Interviewer: The binder covers a helical surface of a hemerythrin-like domain-containing protein from Geobacteraceae.

The target sequence is: MSIEWNDTFIVGIDELDQQHRSIVEHFTTFSQAVQDGSGKEILAEMAAFLADYAQLHFVTEERYMQMYDYPRIEEQRREHEDFTRDARELRNRIDEEGASRELAVALTGKMVRWVIQHIRNHDRAMAIYVKERMAASK

The starting 84-residue minibinder is: MSEEKKKDYLKELKKYLEEEEKKNPELFKDPDVQALIEAQRKKLEKLNYSALSKMYFMSFKEAMISKAKGNSPMQEFLLKKAKQ

Predicted complex (target, then binder):
Amino acid sequence: MSIEWNDTFIVGIDELDQQHRSIVEHFTTFSQAVQDGSGKEILAEMAAFLADYAQLHFVTEERYMQMYDYPRIEEQRREHEDFTRDARELRNRIDEEGASRELAVALTGKMVRWVIQHIRNHDRAMAIYVKERMAASK
Amino acid sequence: MSEEKKKDYLKELKKYLEEEEKKNPELFKDPDVQALIEAQRKKLEKLNYSALSKMYFMSFKEAMISKAKGNSPMQEFLLKKAKQ
């Protein structure tokens, strides 16, 4: 089942909203490829692309948090570390030929749910704080 | 194993670039933009799977939008991925 972008993901910082939309769309594409039984080489390249894109996104969030002194930055860093660990596990399972279709689907579903909860809960809270500081610092 | 229905992302790239050059011709004079375009064209020529090509094409469009605004770490990301 694919996850579709909707307005509940919007946090109100254009750069982050664009990246969140891209992440949701990339995960939807990857999840479909897993469900379709795509070859391991293709899935590995897609997983690597997703992991690298997520790191770019985390660097972007880090810059906003540091620029505006977001007080819960360590909480966000911990969330980013959790994702990075899960992404590495998924890639390892794909590479090792031990990953069944059912395992790959379950791992992908866990990561998709994490992305949704992270955007709606952690990134939204951060964006509210940052936007107030952006308005004050002009 | 099913193959994703093949979509011609090289044709989509050409169409996108023609439209974008009309809207912002000065952007297309930037050597960094020309390097990004060439890297993307070469990557799409090598890819045989539509879902992966879609991921690259979507990120390319994001990089073009960001470059038009004057700042884009996305450009460096795509250049790196295209070389892999």

What does that surface offer?

Designer: A hydrophobic patch, including target Met46, Phe49, Tyr53 and Leu56, bordered by polar and acidic residues. The binder meets it mainly with its fourth and fifth helices. All structures and outcomes here are model predictions, untested by experiment.

Interviewer: Each variant is compared with the incumbent, the best design so far. Take p.Lys43Ala with p.Glu62Asn. Binder Lys43 forms a salt bridge with target Glu45, while binder Glu62 lies against target Gln18 and hydrogen-bonds to Ser22 and Tyr53. What is the consequence for engagement?

Designer: Probably far weaker engagement. No reliable bound arrangement emerges. Both mutations shorten a side chain and remove a charge, and their effects can't be separated.

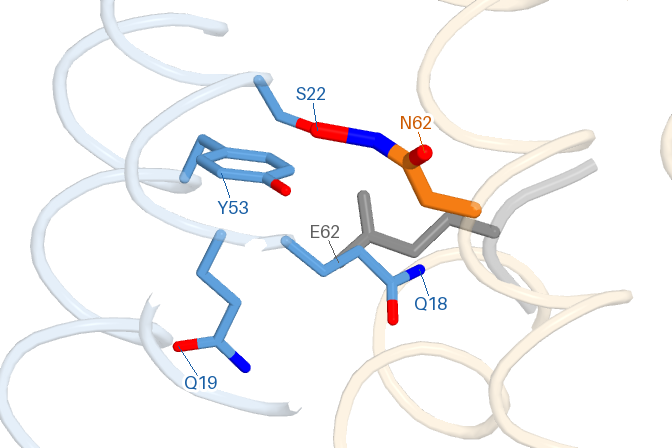
Binder p.Glu62Asn near target Gln18, Gln19, Ser22 and Tyr53, with the old side chain gray, the new orange and target residues blue. In every panel, a dashed line is a polar contact in that particular model; the discussion ignores those that don't recur across predictions.

Interviewer: Binder Met58 rests on target Glu25 and His26. Is the p.Met58Ser variant a poorer binder?

Designer: No, it is predicted to be about equivalent. Serine only grazes those residues, so methionine's packing there seems dispensable.

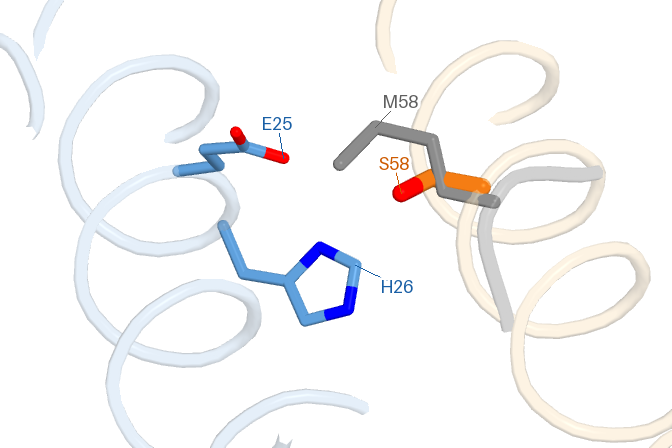
Binder p.Met58Ser beside target Glu25 and His26.

Interviewer: Binder Tyr56 leans on target Phe49, and Glu62 bonds to target Ser22 and Tyr53. What's the outcome of p.Tyr56Asp with p.Glu62Phe?

Designer: A large predicted reduction, with no dependable placement. Aspartate brings charge beside an aromatic ring, and phenylalanine cannot make glutamate's hydrogen bonds. Either could be responsible.

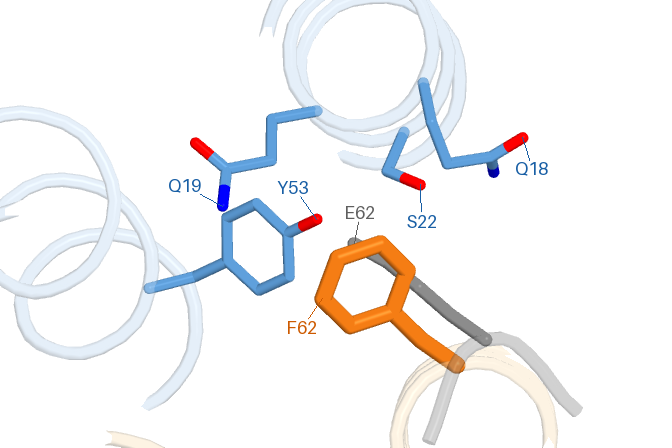
Binder p.Glu62Phe, laid onto the earlier pose, near target Gln18, Gln19, Ser22 and Tyr53.

Interviewer: Now p.Ala51Ile with p.Tyr56Asp. Binder Ala51 just brushes target Thr29 and Met46, and Tyr56 meets target Phe49. Is binding better, or not?

Designer: Not. It's predicted to be far worse, without a convincing complex. The recurrence of p.Tyr56Asp casts suspicion on it, though isoleucine could also crowd the interface.

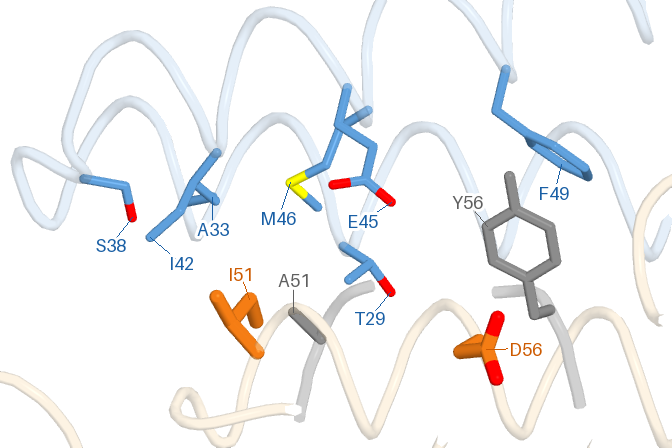
Binder p.Ala51Ile and p.Tyr56Asp with target Thr29, Ala33, Ser38, Ile42, Glu45, Met46 and Phe49.

Interviewer: Binder Ser59 hydrogen-bonds to target His26. What does p.Ser59Leu do?

Designer: It weakens predicted binding. Leucine reaches target Phe49 but gives up the hydrogen bond, and binder Lys81 loses its contact with that ring. Leucine may be too bulky here.

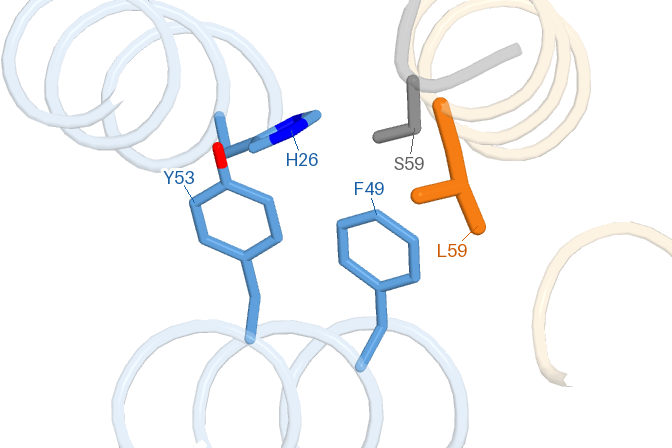
Binder p.Ser59Leu among target His26, Phe49 and Tyr53.

Interviewer: True or false: p.Glu62Ser alone, at the binder position touching target Gln18, Ser22 and Tyr53, would boost affinity.

Designer: False; predicted affinity goes down. Serine keeps a hydrogen bond to target Ser22 but loses Gln18 and Tyr53. New contacts elsewhere, including a salt bridge from binder Lys69 to target Asp14, don't compensate. Glutamate's reach probably lets it link Ser22 and Tyr53.

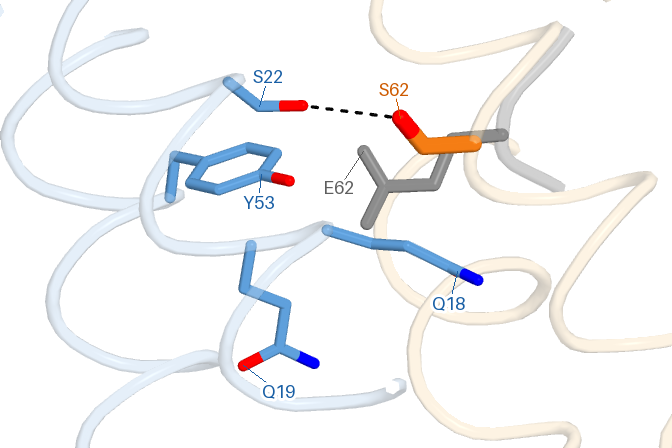
Binder p.Glu62Ser near target Gln18, Gln19, Ser22 and Tyr53.

Interviewer: Binder Leu52 sits against target Glu45 and Met46. What follows for engagement from p.Leu52Ala?

Designer: Probably much weaker engagement. This mutation alone leaves the model unable to place the binder confidently, suggesting that leucine's hydrophobic bulk anchors this end of the interface.

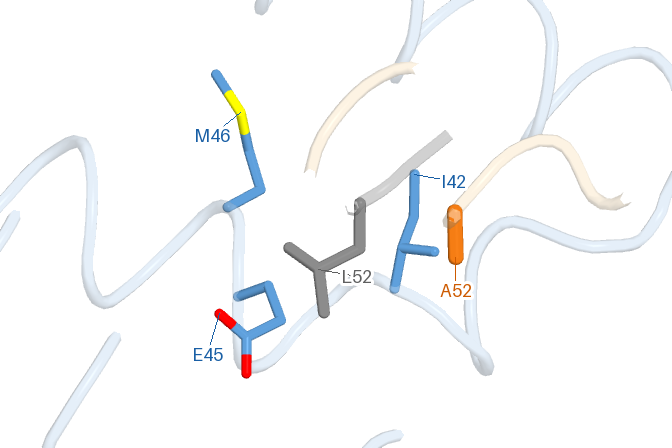
Binder p.Leu52Ala beside target Ile42, Glu45 and Met46.

Interviewer: Does p.Lys43Arg, at the salt bridge to target Glu45, make a poorer binder?

Designer: No, a comparable one in the model. Arginine finds no lasting partner. Meanwhile binder Lys54 gains target Thr29, and binder Lys81 leaves target Phe49. The salt bridge looks optional, perhaps because water competes for exposed charges.

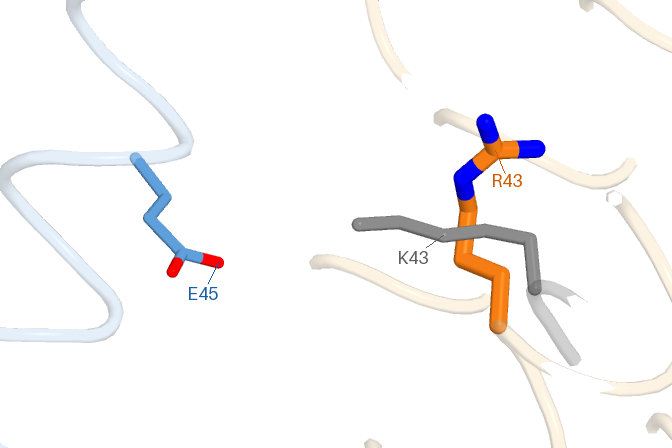
Binder p.Lys43Arg with target Glu45.

Interviewer: What's the outcome of p.Leu52Ser with p.Glu62Trp, replacing the packing on target Glu45 and Met46 and the bonds to Ser22 and Tyr53?

Designer: A steep predicted reduction, with no trustworthy pose. Losing leucine may suffice, given the alanine result, so tryptophan's share is unknown.

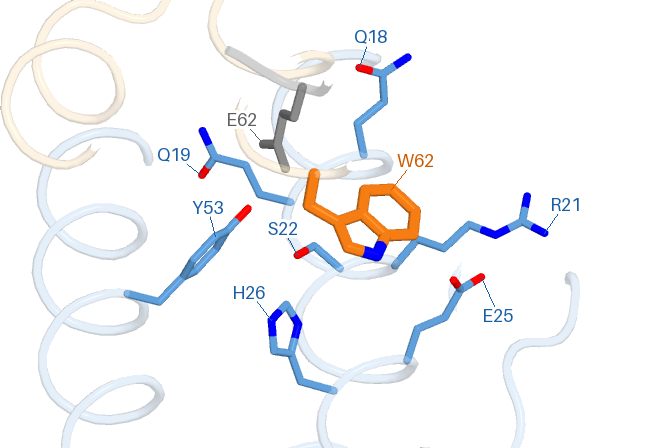
Binder p.Glu62Trp near target Gln18, Gln19, Arg21, Ser22, Glu25, His26 and Tyr53.

Interviewer: Back to binder Met58, against target Glu25 and His26. Is binding better after p.Met58Ile?

Designer: Better, yes, by prediction, and this becomes the incumbent. Isoleucine keeps the same partners while other contacts shift. Binder Leu52 trades target Met46 for Ile42, binder Lys54 gains target Thr29, and binder Ser59 meets target Phe49. The Lys43 salt bridge goes, as does binder Met55's contact with target His26. Since serine was tolerated, the gain may come from a stiffer, branched side chain reseating the helix.

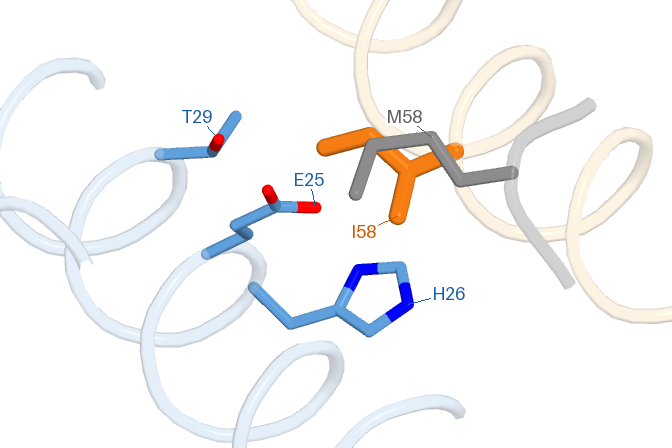
Binder p.Met58Ile beside target Glu25, His26 and Thr29.

Interviewer: Binder Asn71, in a loop, has no persistent target contact. What does p.Asn71Tyr do?

Designer: It weakens modelled binding. Tyrosine lies on target Glu15 and Gln18, and binder Met55 and Ser59 shift from target Phe49 toward His26. Binder Met74 also loses target His57. Extra contact at the rim may come at the center's expense.

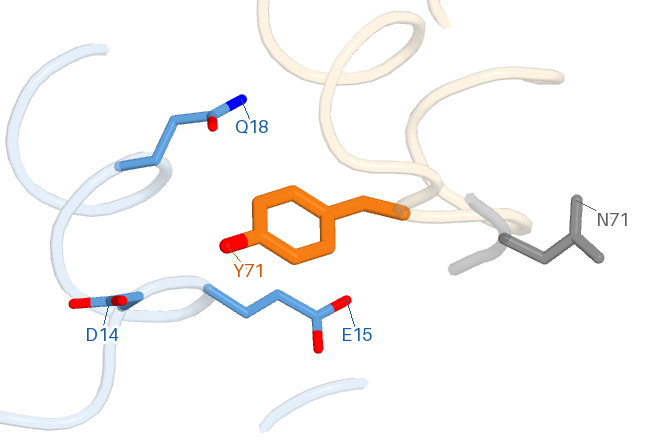
Binder p.Asn71Tyr near target Asp14, Glu15 and Gln18, with the old binder laid onto the new pose.

Interviewer: Binder Ser59 now touches target Phe49, and binder Pro73 skims target Leu56. True or false: p.Ser59Val with p.Pro73Ser would boost affinity.

Designer: False; predicted affinity stays about level, and neither is kept. Valine contacts target Phe49 and Tyr53, while Ser73 only brushes target Glu15 and Leu56. Valine may fit better than the larger leucine, but the accompanying mutations cloud that comparison.

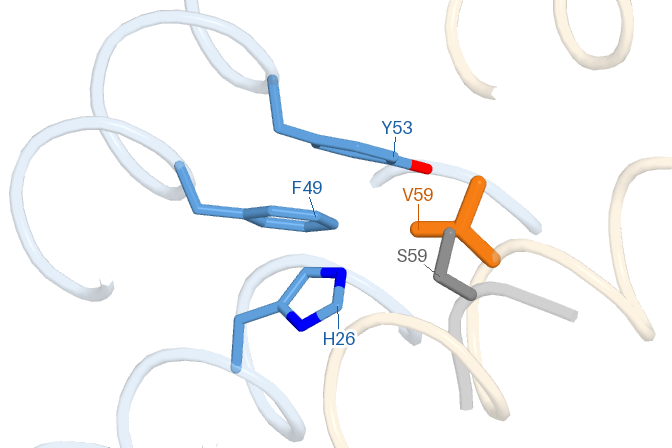
Binder p.Ser59Val among target His26, Phe49 and Tyr53.

Interviewer: Next, p.Ile65Lys with p.Pro73Ser. Binder Ile65 scarcely meets target Gln18, and Pro73 scarcely meets target Leu56. What happens to engagement?

Designer: Probably stronger engagement, so both join the incumbent. The new side chains remain peripheral. Binder Leu52 returns from target Ile42 to Met46, and binder Met55 gains target His26 and Thr29, but similar shifts accompanied the previous variant without benefit. Lysine might suit the acidic surroundings, though neither mutation can be credited alone.

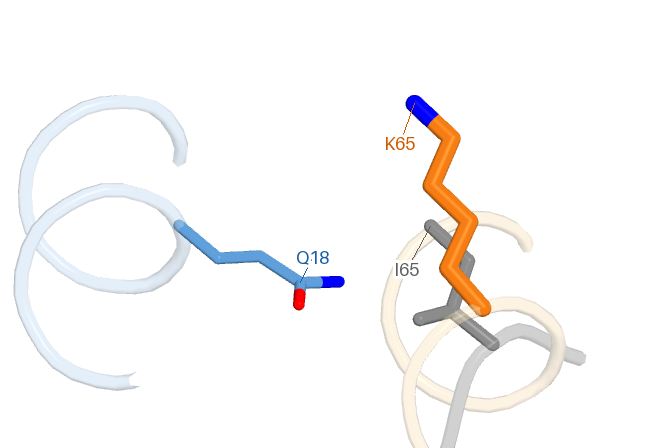
Binder p.Ile65Lys beside target Gln18.

Interviewer: Binder Leu17 and Ser53 make no stable target contact. Does p.Leu17Ile with p.Ser53Ala give a poorer binder?

Designer: No, a better one in the model, and both are carried forward. Neither new residue engages the target, but binder Leu52 regains target Ile42 and binder Lys81 adds packing on target Asp52. The effect is presumably indirect. Alanine favors helices, for instance, though its part isn't isolated.

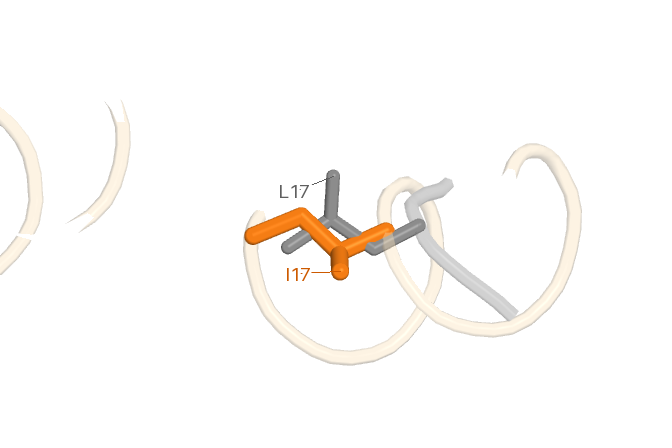
Binder p.Leu17Ile, with no target residue close enough to draw.

Interviewer: Binder Leu52 now covers target Ile42, Glu45 and Met46, and binder Phe77 nestles among target Phe49, Asp52, Tyr53 and Leu56. What's the outcome of p.Leu52Ala with p.Phe77His?

Designer: A large predicted reduction, and the pose becomes uncertain. Histidine is more polar than phenylalanine, but p.Leu52Ala was already damaging alone, so this says little about position 77.

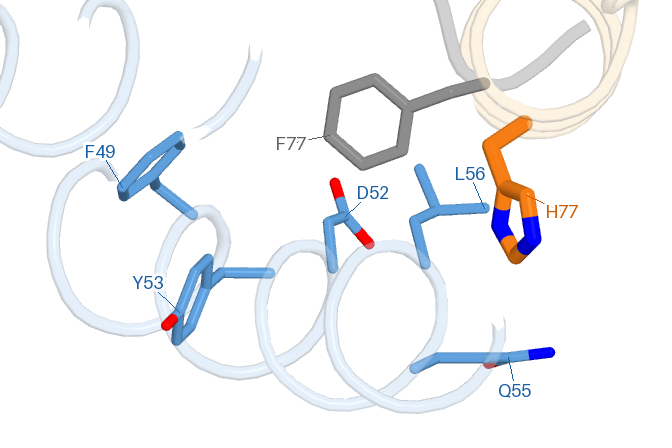
Binder p.Phe77His near target Phe49, Asp52, Tyr53, Gln55 and Leu56.

Interviewer: Binder Met55 spans target His26, Thr29, Met46, Phe49 and Leu50, and Phe77 covers the patch around target Tyr53. Is binding better after p.Met55Gln with p.Phe77Val?

Designer: Not. It's predicted to be much worse, with no credible docking. Glutamine puts an amide into a largely greasy site, and valine removes a broad ring. Either or both could be the cause.

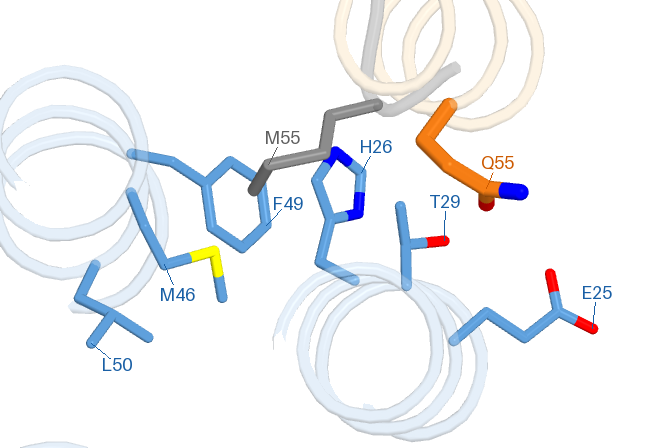
Binder p.Met55Gln among target Glu25, His26, Thr29, Met46, Phe49 and Leu50.

Interviewer: Which design comes out best overall?

Designer: The one carrying p.Leu17Ile, p.Ser53Ala, p.Met58Ile, p.Ile65Lys and p.Pro73Ser. It is predicted to bind far better than the start, with a confidently modelled interface.

Its sequence is: MSEEKKKDYLKELKKYIEEEEKKNPELFKDPDVQALIEAQRKKLEKLNYSALAKMYFISFKEAMKSKAKGNSSMQEFLLKKAKQ

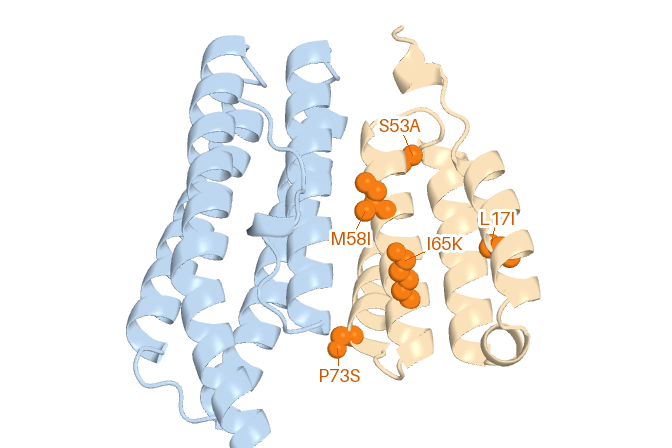
The final complex, with the target pale blue, the binder pale orange and side chains differing from the start as orange spheres.

Interviewer: What does this target want from a binder?

Designer: The predictions favor hydrophobic coverage of its central patch. Binder Leu52, against target Ile42, Glu45 and Met46, has the clearest support. Binder Met55, Tyr56 and Phe77 surround target Phe49 and appear to need large hydrophobic or aromatic side chains, though that evidence comes from paired mutations. At the polar border, the predictions favor binder Glu62 bridging target Ser22 and Tyr53, isoleucine at binder position 58 against target Glu25 and His26, and a small residue at binder position 59.

They argue against shrinking Leu52 or Glu62, placing leucine at 59 or tyrosine at 71, and, less certainly, making the central positions polar. Added contacts alone don't ensure a better prediction, and the gains here leave the central side chains intact.